# Mutating a nanobody against a Streptomyces lonarensis restriction endonuclease

Target, a restriction endonuclease sequence from Streptomyces lonarensis: MSPTAFEEACAELLVRDGFLDVRRVGGSGDLAADVLARDGEGRRVVVQCKRYLSPVGSGHLQRFNGTAVPEHGADLAVMVGLSGFTAPARAFAARHGIALVGDEELARWAVGTPLRAVLARPPDGGG

Starting nanobody, numbered sequentially along the chain: EVQLVESGGGVVQPGGSLRLSCVASRISISELIIAWYRQTPGNQRDWLATISIKGYTFYADSVKGRFTVSRDNAKNTVYLQMNSLRPEDTALYYCRDIIYGYWGQGTLVTVSS

Co-folded model of the target and the binder:
Amino acid sequence: MSPTAFEEACAELLVRDGFLDVRRVGGSGDLAADVLARDGEGRRVVVQCKRYLSPVGSGHLQRFNGTAVPEHGADLAVMVGLSGFTAPARAFAARHGIALVGDEELARWAVGTPLRAVLARPPDGGG
Amino acid sequence: EVQLVESGGGVVQPGGSLRLSCVASRISISELIIAWYRQTPGNQRDWLATISIKGYTFYADSVKGRFTVSRDNAKNTVYLQMNSLRPEDTALYYCRDIIYGYWGQGTLVTVSS
Repeated sequence: MSPTAFEEACAELLVRDGFLDVRRVGGSGDLAADVLARDGEGRRVVVQCKRYLSPVGSGHLQRFNGTAVPEHGADLAVMVGLSGFTAPARAFAARHGIALVGDEELARWAVGTPLRAVLARPPDGGG
Repeated sequence: EVQLVESGGGVVQPGGSLRLSCVASRISISELIIAWYRQTPGNQRDWLATISIKGYTFYADSVKGRFTVSRDNAKNTVYLQMNSLRPEDTALYYCRDIIYGYWGQGTLVTVSS
């Protein structure tokens, strides 16, 4: 499926969850945002969607960290990775307050768990 | 366009087992997050189980411990293994690509007492 279709699916999930002013940022934005929204308290949510079939590396997180606030005014920065994230990427995100929706989180989010609940659940890949 | 086809339904006695298949075409199932649902007449489709791209699985409480979802990407197939079947499991069973929203046509499971 196309990268645009994946971004549309993520936007639809935000709408389902009651986020407001949900819109896709058109085109191939190098400013690392694909979907913008507001939560119920008016806070800005900035989402980047990565439809990679391999885990997203820390370099993508570094770039997103550099744009989410200064370019988009994010109060909550979220990266969605279809096939998850590398351990260095997860460590970077935790250090910088970037919320991650990887393979497990996306599966729960898509089947019906609201994003807030998904992000509150530890992404424990432990066994 | 994604196409999903369920098979393996049939009639089984209480306590029996069935394995359902969900076969994808025109896309690799390895790129899909697949969930199983079931529906009885006059009711909404109930979610049962989900398998993520990397094989993470989770289940509705009503089937936990009796049903197992798995994937075989080489066969482009996701399975639902149903054990310890009960008359209440009688339903039309569907697989669904839960990211893009595609449904299969369904396969009927009847558990007769």

Every structure and binding outcome here was computed rather than measured.

## Design 1: I53V and G55T

The I53V/G55T variant's affinity was estimated to be higher than that of the starting sequence. In CDR2, Val53 kept isoleucine's contact with target Leu82 but lacked its backbone hydrogen bond to target Asp103. Gly55 had grazed Asp103, whereas Thr55 made no lasting contact. Binder Tyr100 also gained target Phe6. Neither mutation could be credited alone, and both entered the parent sequence.

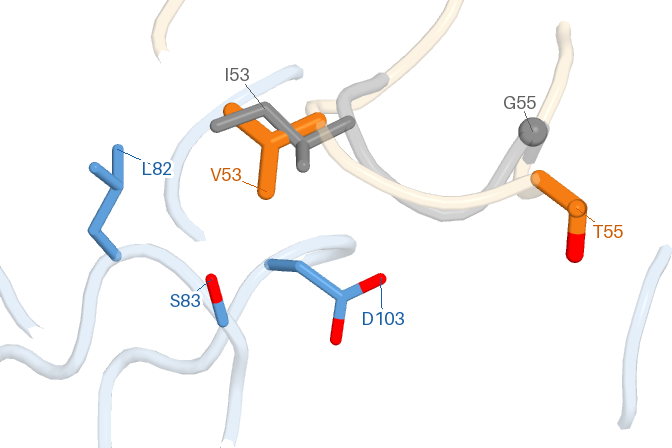
I53V and G55T near target Leu82, Ser83 and Asp103, with old side chains gray, new ones orange and target residues blue. These views use one predicted model apiece and draw its polar contacts as dashes; some don't hold up in repeat predictions, and the text doesn't count them.

## Design 2: V53L

With V53L in place, the binder was predicted to fall far below the parent sequence. Leu53 still touched target Leu82 and regained the backbone bond to Asp103, but binder Ile27 lost target Met1, and binder Tyr100 lost Phe6. The loop may prefer a β-branched residue here, such as valine or isoleucine.

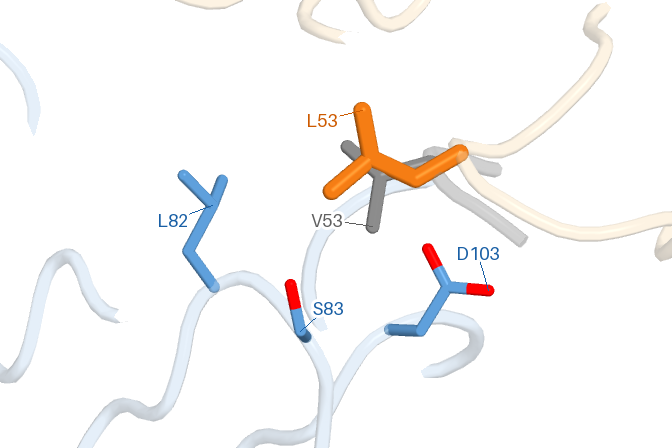
V53L beside target Leu82, Ser83 and Asp103.

## Design 3: F58Y

F58Y made the modelled binder far less sticky toward the target. Phe58, in CDR2, had lain against Ala107, Arg108 and Val111 on a target helix, and the variant could not be placed reliably. The added hydroxyl may have been costly to bury on that largely nonpolar surface.

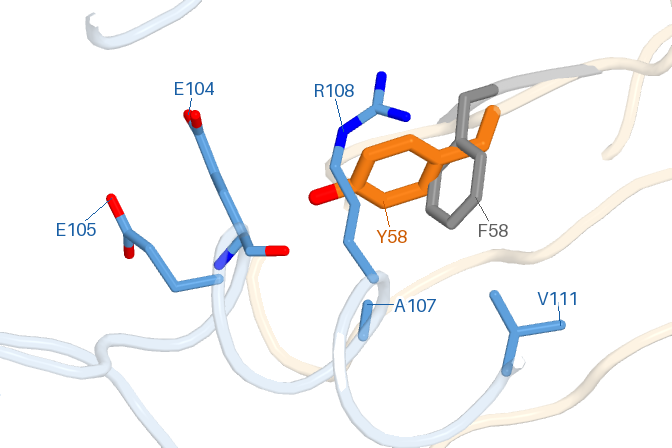
F58Y laid onto the earlier pose, with target Glu104, Glu105, Ala107, Arg108 and Val111.

## Design 4: I98K

Between the parent sequence and the I98K variant, the parent was by far the better predicted binder. Lys98, in CDR3, touched target Ala110 and Val111 as isoleucine had, while binder Thr50 replaced Trp47 against Val111. The likely cost was a charge on a hydrophobic patch with nothing to pair with.

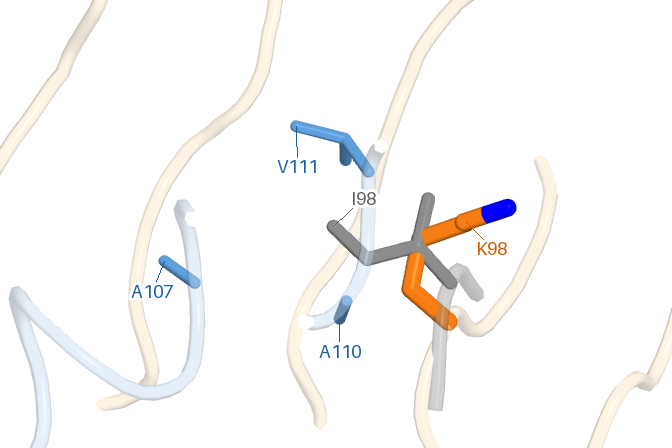
I98K near target Ala107, Ala110 and Val111.

## Design 5: I27L

I27L roughly matched the parent sequence in predicted binding. Both isomers rested on target Met1 from CDR1, suggesting that this contact was indifferent to branching. Ile27 was retained.

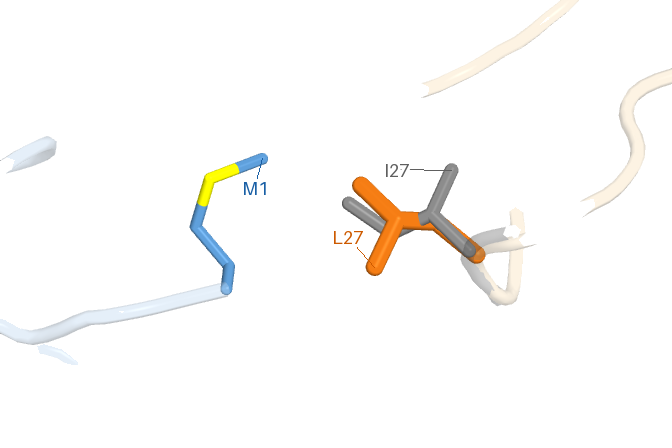
I27L beside target Met1.

## Design 6: S52K

The S52K variant's affinity was estimated to be far below that of the parent sequence. Ser52, in CDR2, had sat against target Asp103 and hydrogen-bonded to it. Lysine might seem a natural partner for aspartate, but no dependable pose emerged, perhaps because the site had room only for a short side chain.

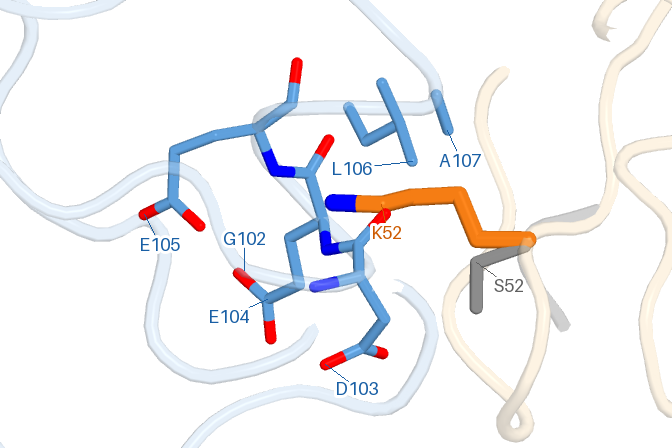
S52K laid onto the earlier pose, with target Gly102 through Ala107.

## Design 7: K54S

Carrying K54S, the binder was predicted to underperform the parent sequence. Lys54, in CDR2, had lain against target Ser83 and Asp103 and hydrogen-bonded to the Ser83 backbone. Ser54 offered only a hydrogen bond to Asp103, probably a poor exchange for a long, positive side chain beside that acid.

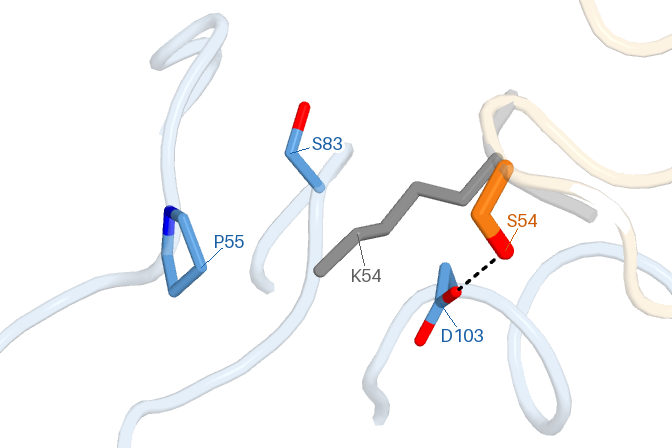
K54S near target Pro55, Ser83 and Asp103.

## Design 8: E31Y

E31Y rendered the binder stickier toward the target in the model. Glu31, in CDR1, had formed a salt bridge with target Arg51 and touched Leu53, whereas Tyr31 lay against both. A broad ring on arginine and leucine apparently outweighed the loss of both the salt bridge and binder Lys54's hydrogen bond to target Ser83. E31Y joined the parent sequence.

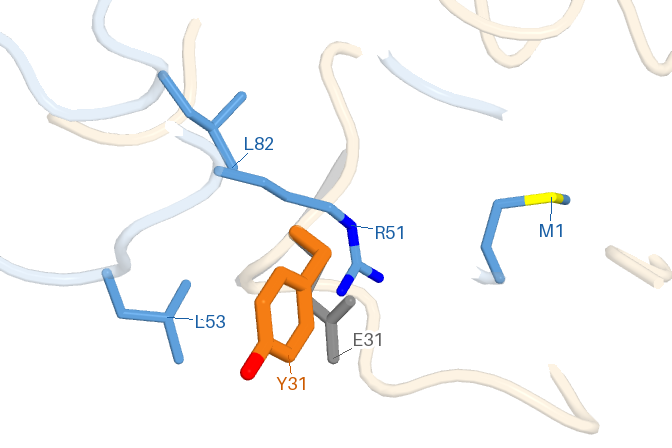
E31Y among target Met1, Arg51, Leu53 and Leu82.

## Design 9: Y31L and F58Y

The parent sequence was expected to bind far better than the Y31L/F58Y variant. No reliable pose replaced the contacts of Tyr31 with target Arg51 and Leu53, or of Phe58 with the target helix. F58Y had already been damaging alone, so little could be learned about Leu31.

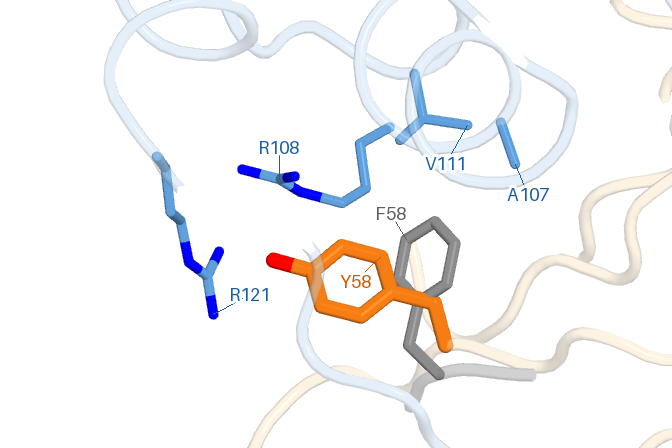
F58Y near target Ala107, Arg108, Val111 and Arg121.

## Design 10: S30M

S30M stood about level with the parent sequence in computed binding. Ser30, in CDR1, had only brushed target Leu53, and methionine settled against it. The extra hydrophobic contact brought no evident benefit, and serine stayed.

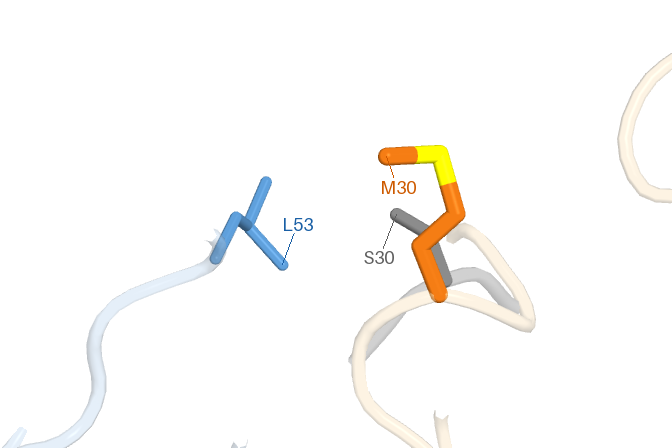
S30M beside target Leu53.

## Design 11: S30D and S52D

Estimated affinity for the S30D/S52D variant was far lower than for the parent sequence, and its placement was uncertain. Ser30 had hardly met target Leu53, whereas Ser52 had bonded to Asp103. Repulsion between binder Asp52 and that acid was the plausible cause, although the mutations were not separated.

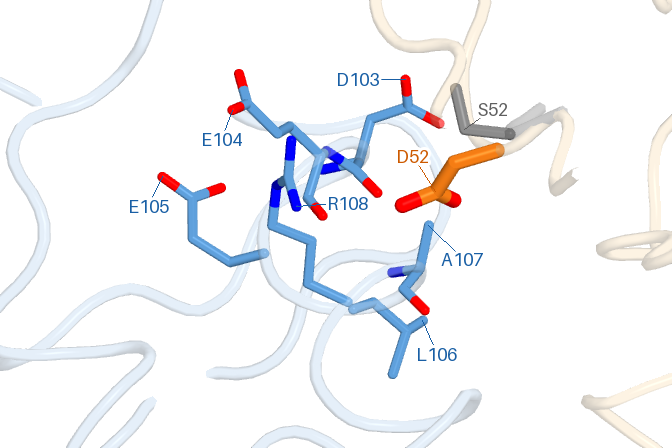
S52D laid onto the earlier pose, with target Asp103 through Arg108.

## Design 12: I99K and Y100F

With I99K and Y100F in CDR3, the binder was predicted to do far worse than the parent sequence. Ile99 had contacted target Phe6, and Tyr100 had covered Met1, Ala5 and Phe6. The variant had no trustworthy pose. A charge beside Phe6 seemed more suspect than a lost hydroxyl, but neither was tested alone.

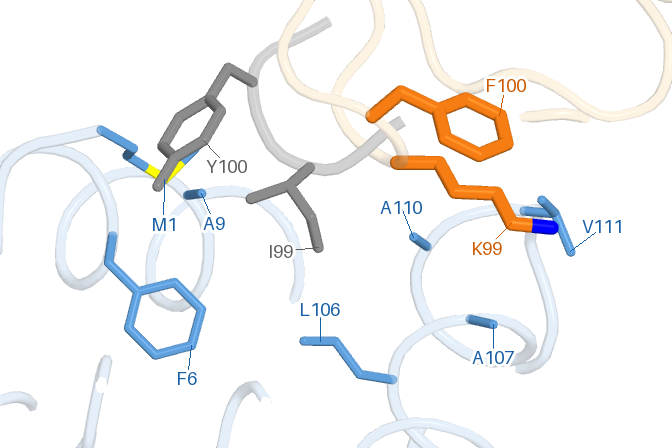
I99K and Y100F near target Met1, Phe6, Ala9, Leu106, Ala107, Ala110 and Val111.

## Design 13: F58Y

F58Y, now on the parent sequence containing Tyr31, left the modelled binder far less sticky. This time there was a pose, in which Tyr58 kept target Arg108 and Val111 but lost Ala107, and binder Tyr56 let go of target Asp124. The hydroxyl again seemed ill suited to the helix face.

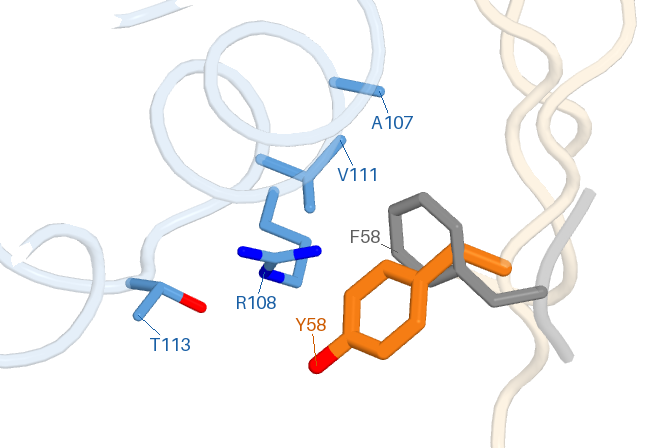
F58Y near target Ala107, Arg108, Val111 and Thr113.

## Design 14: Y31W and I99Y

Of the parent sequence and the Y31W/I99Y variant, the prediction strongly favored the parent. Trp31 added target Leu82 to Arg51 and Leu53. Tyr99 spread from target Phe6 to Met1, Ala5 and Ala9, with hydrogen bonds to the Ala5 and Phe6 backbone. However, binder Tyr100 lost Ala5, Tyr56 lost its bond to target Asp124, and Thr50 replaced Trp47 against target Val111. Either larger ring may have disturbed the fit.

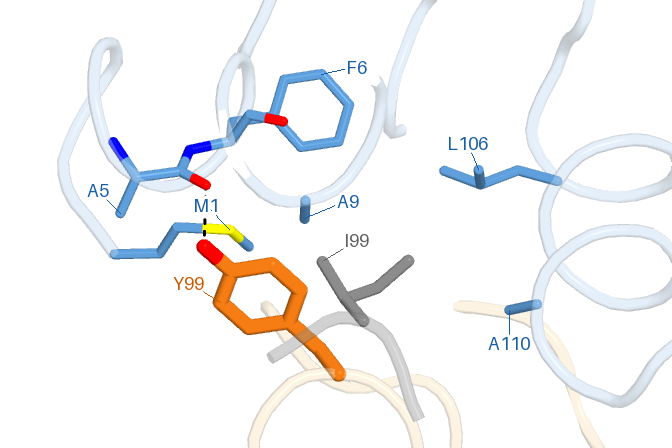
I99Y near target Met1, Ala5, Phe6, Ala9, Leu106 and Ala110.

## Design 15: Y56S and Y100S

The Y56S/Y100S pair fell short of the parent sequence in predicted binding. Tyr56, in CDR2, had contacted and hydrogen-bonded to target Glu104, Arg108 and Asp124, of which serine kept only Glu104. Ser100 gave up target Ala5 and Phe6 and scarcely reached Met1. Binder Phe58 also traded target Val111 for Glu104. Lost aromatic surface probably mattered, though each mutation's share was unclear.

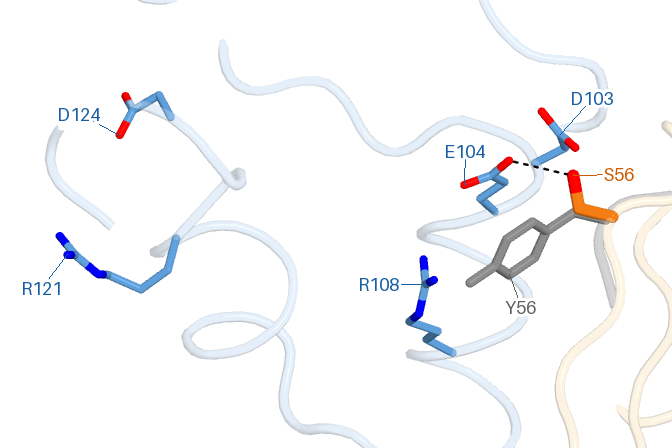
Y56S near target Asp103, Glu104, Arg108, Arg121 and Asp124.

## Design 16: Y100R

The Y100R variant's estimated affinity was close to that of the parent sequence. Arg100 kept target Met1 but lost Ala5 and Phe6, and binder Tyr56 parted from target Asp124. Those contacts therefore looked dispensable, although Tyr100 was kept.

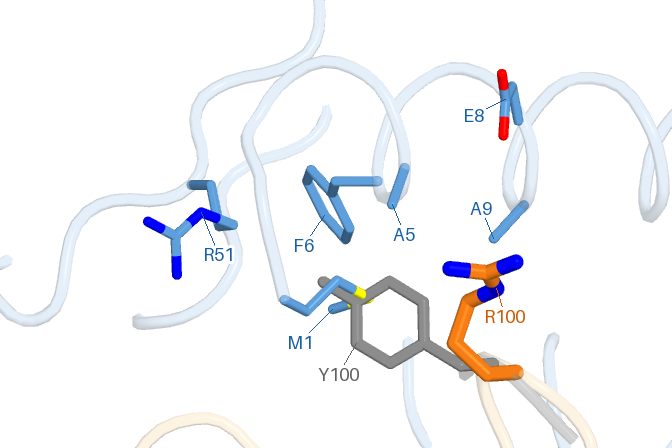
Y100R near target Met1, Ala5, Phe6, Glu8, Ala9 and Arg51.

## Design 17: I99T

With I99T, the binder was computed to trail the parent sequence by a wide margin. Thr99 still touched target Phe6, and binder Tyr31 gained target Met1, so the contacts alone did not explain the drop. A smaller, more polar side chain probably suited this hydrophobic spot poorly.

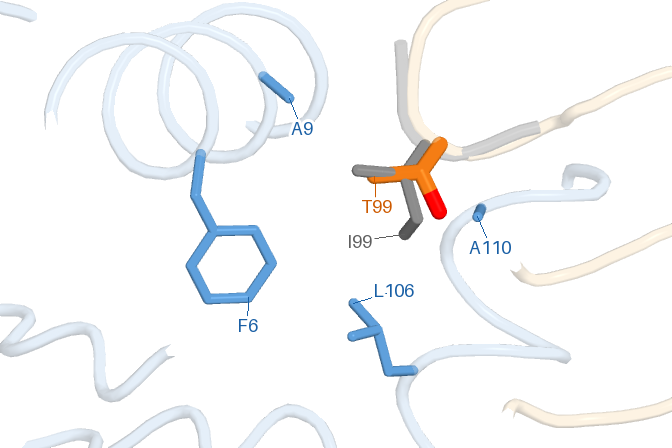
I99T near target Phe6, Ala9, Leu106 and Ala110.

## Design 18: I33P

I33P left the modelled binder about as sticky as the parent sequence. Proline, in CDR1, kept isoleucine's contact with target Ala107 but lost Leu106, and binder Tyr56 lost target Asp124. New contacts from binder Tyr31 to target Leu82 and binder Ile98 to Ala107 may have compensated. Ile33 remained.

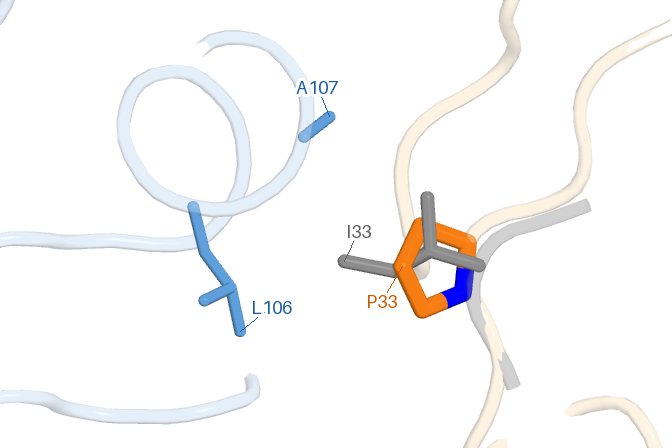
I33P beside target Leu106 and Ala107.

## Design 19: T50D and Y100H

Between the parent sequence and the T50D/Y100H variant, the parent was much the stronger predicted binder. Thr50, in CDR2, had lightly touched target Ala107 and Val111, while Tyr100 had covered Met1, Ala5 and Phe6. The variant could not be confidently positioned. Since position 100 had tolerated arginine, an acid facing the nonpolar helix surface was the likelier, though unproven, cause.

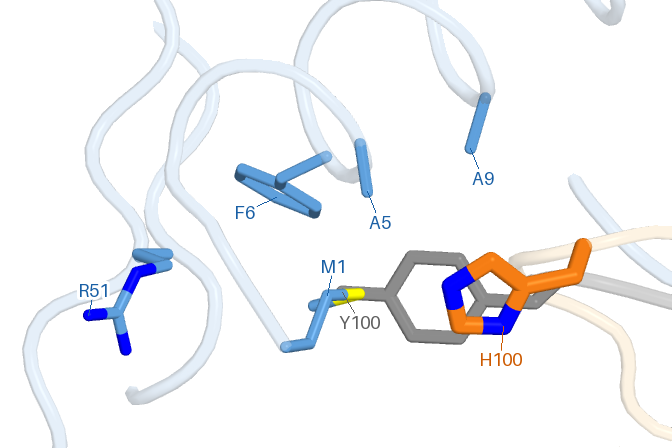
Y100H near target Met1, Ala5, Phe6, Ala9 and Arg51.

## What the predictions favor

Design 8, carrying E31Y, I53V and G55T, was the best overall. Its modelled interface was confident, and it was predicted to bind far better than the starting nanobody.

Final sequence: EVQLVESGGGVVQPGGSLRLSCVASRISISYLIIAWYRQTPGNQRDWLATISVKTYTFYADSVKGRFTVSRDNAKNTVYLQMNSLRPEDTALYYCRDIIYGYWGQGTLVTVSS

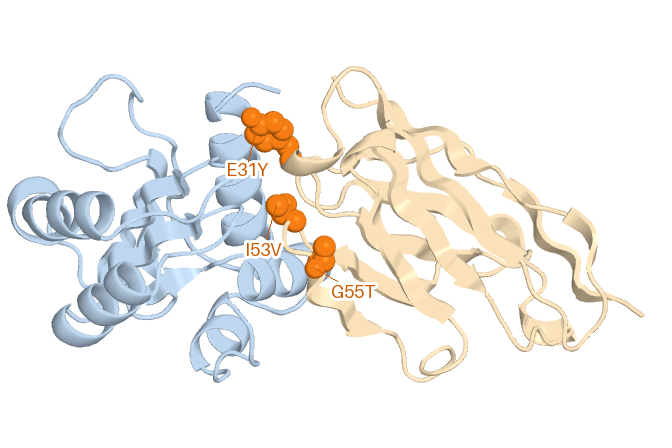
The final complex, with the target pale blue, the binder pale orange and side chains that differ from the start as orange spheres.

The predictions favored hydrophobic side chains against the target's helices: binder Phe58 on Ala107, Arg108 and Val111, Ile98 on Ala110 and Val111, and Ile99 on Phe6. Around target Asp103, they favored a small hydrogen-bonding Ser52 and a long, positive Lys54 on the binder, with a β-branched residue at 53 against target Leu82. Tyrosine suited binder position 31, over target Arg51 and Leu53, and probably position 56, over target Glu104 and Arg108. Binder positions 27, 30, 33 and 100 each tolerated a mutation without gain.

The mutations to avoid were tyrosine at 58, lysine at 52 or 98, threonine at 99, leucine at 53 and serine at 54. Acids at 50 or 52, and lysine or tyrosine at 99, were also suspect, though tested only in pairs.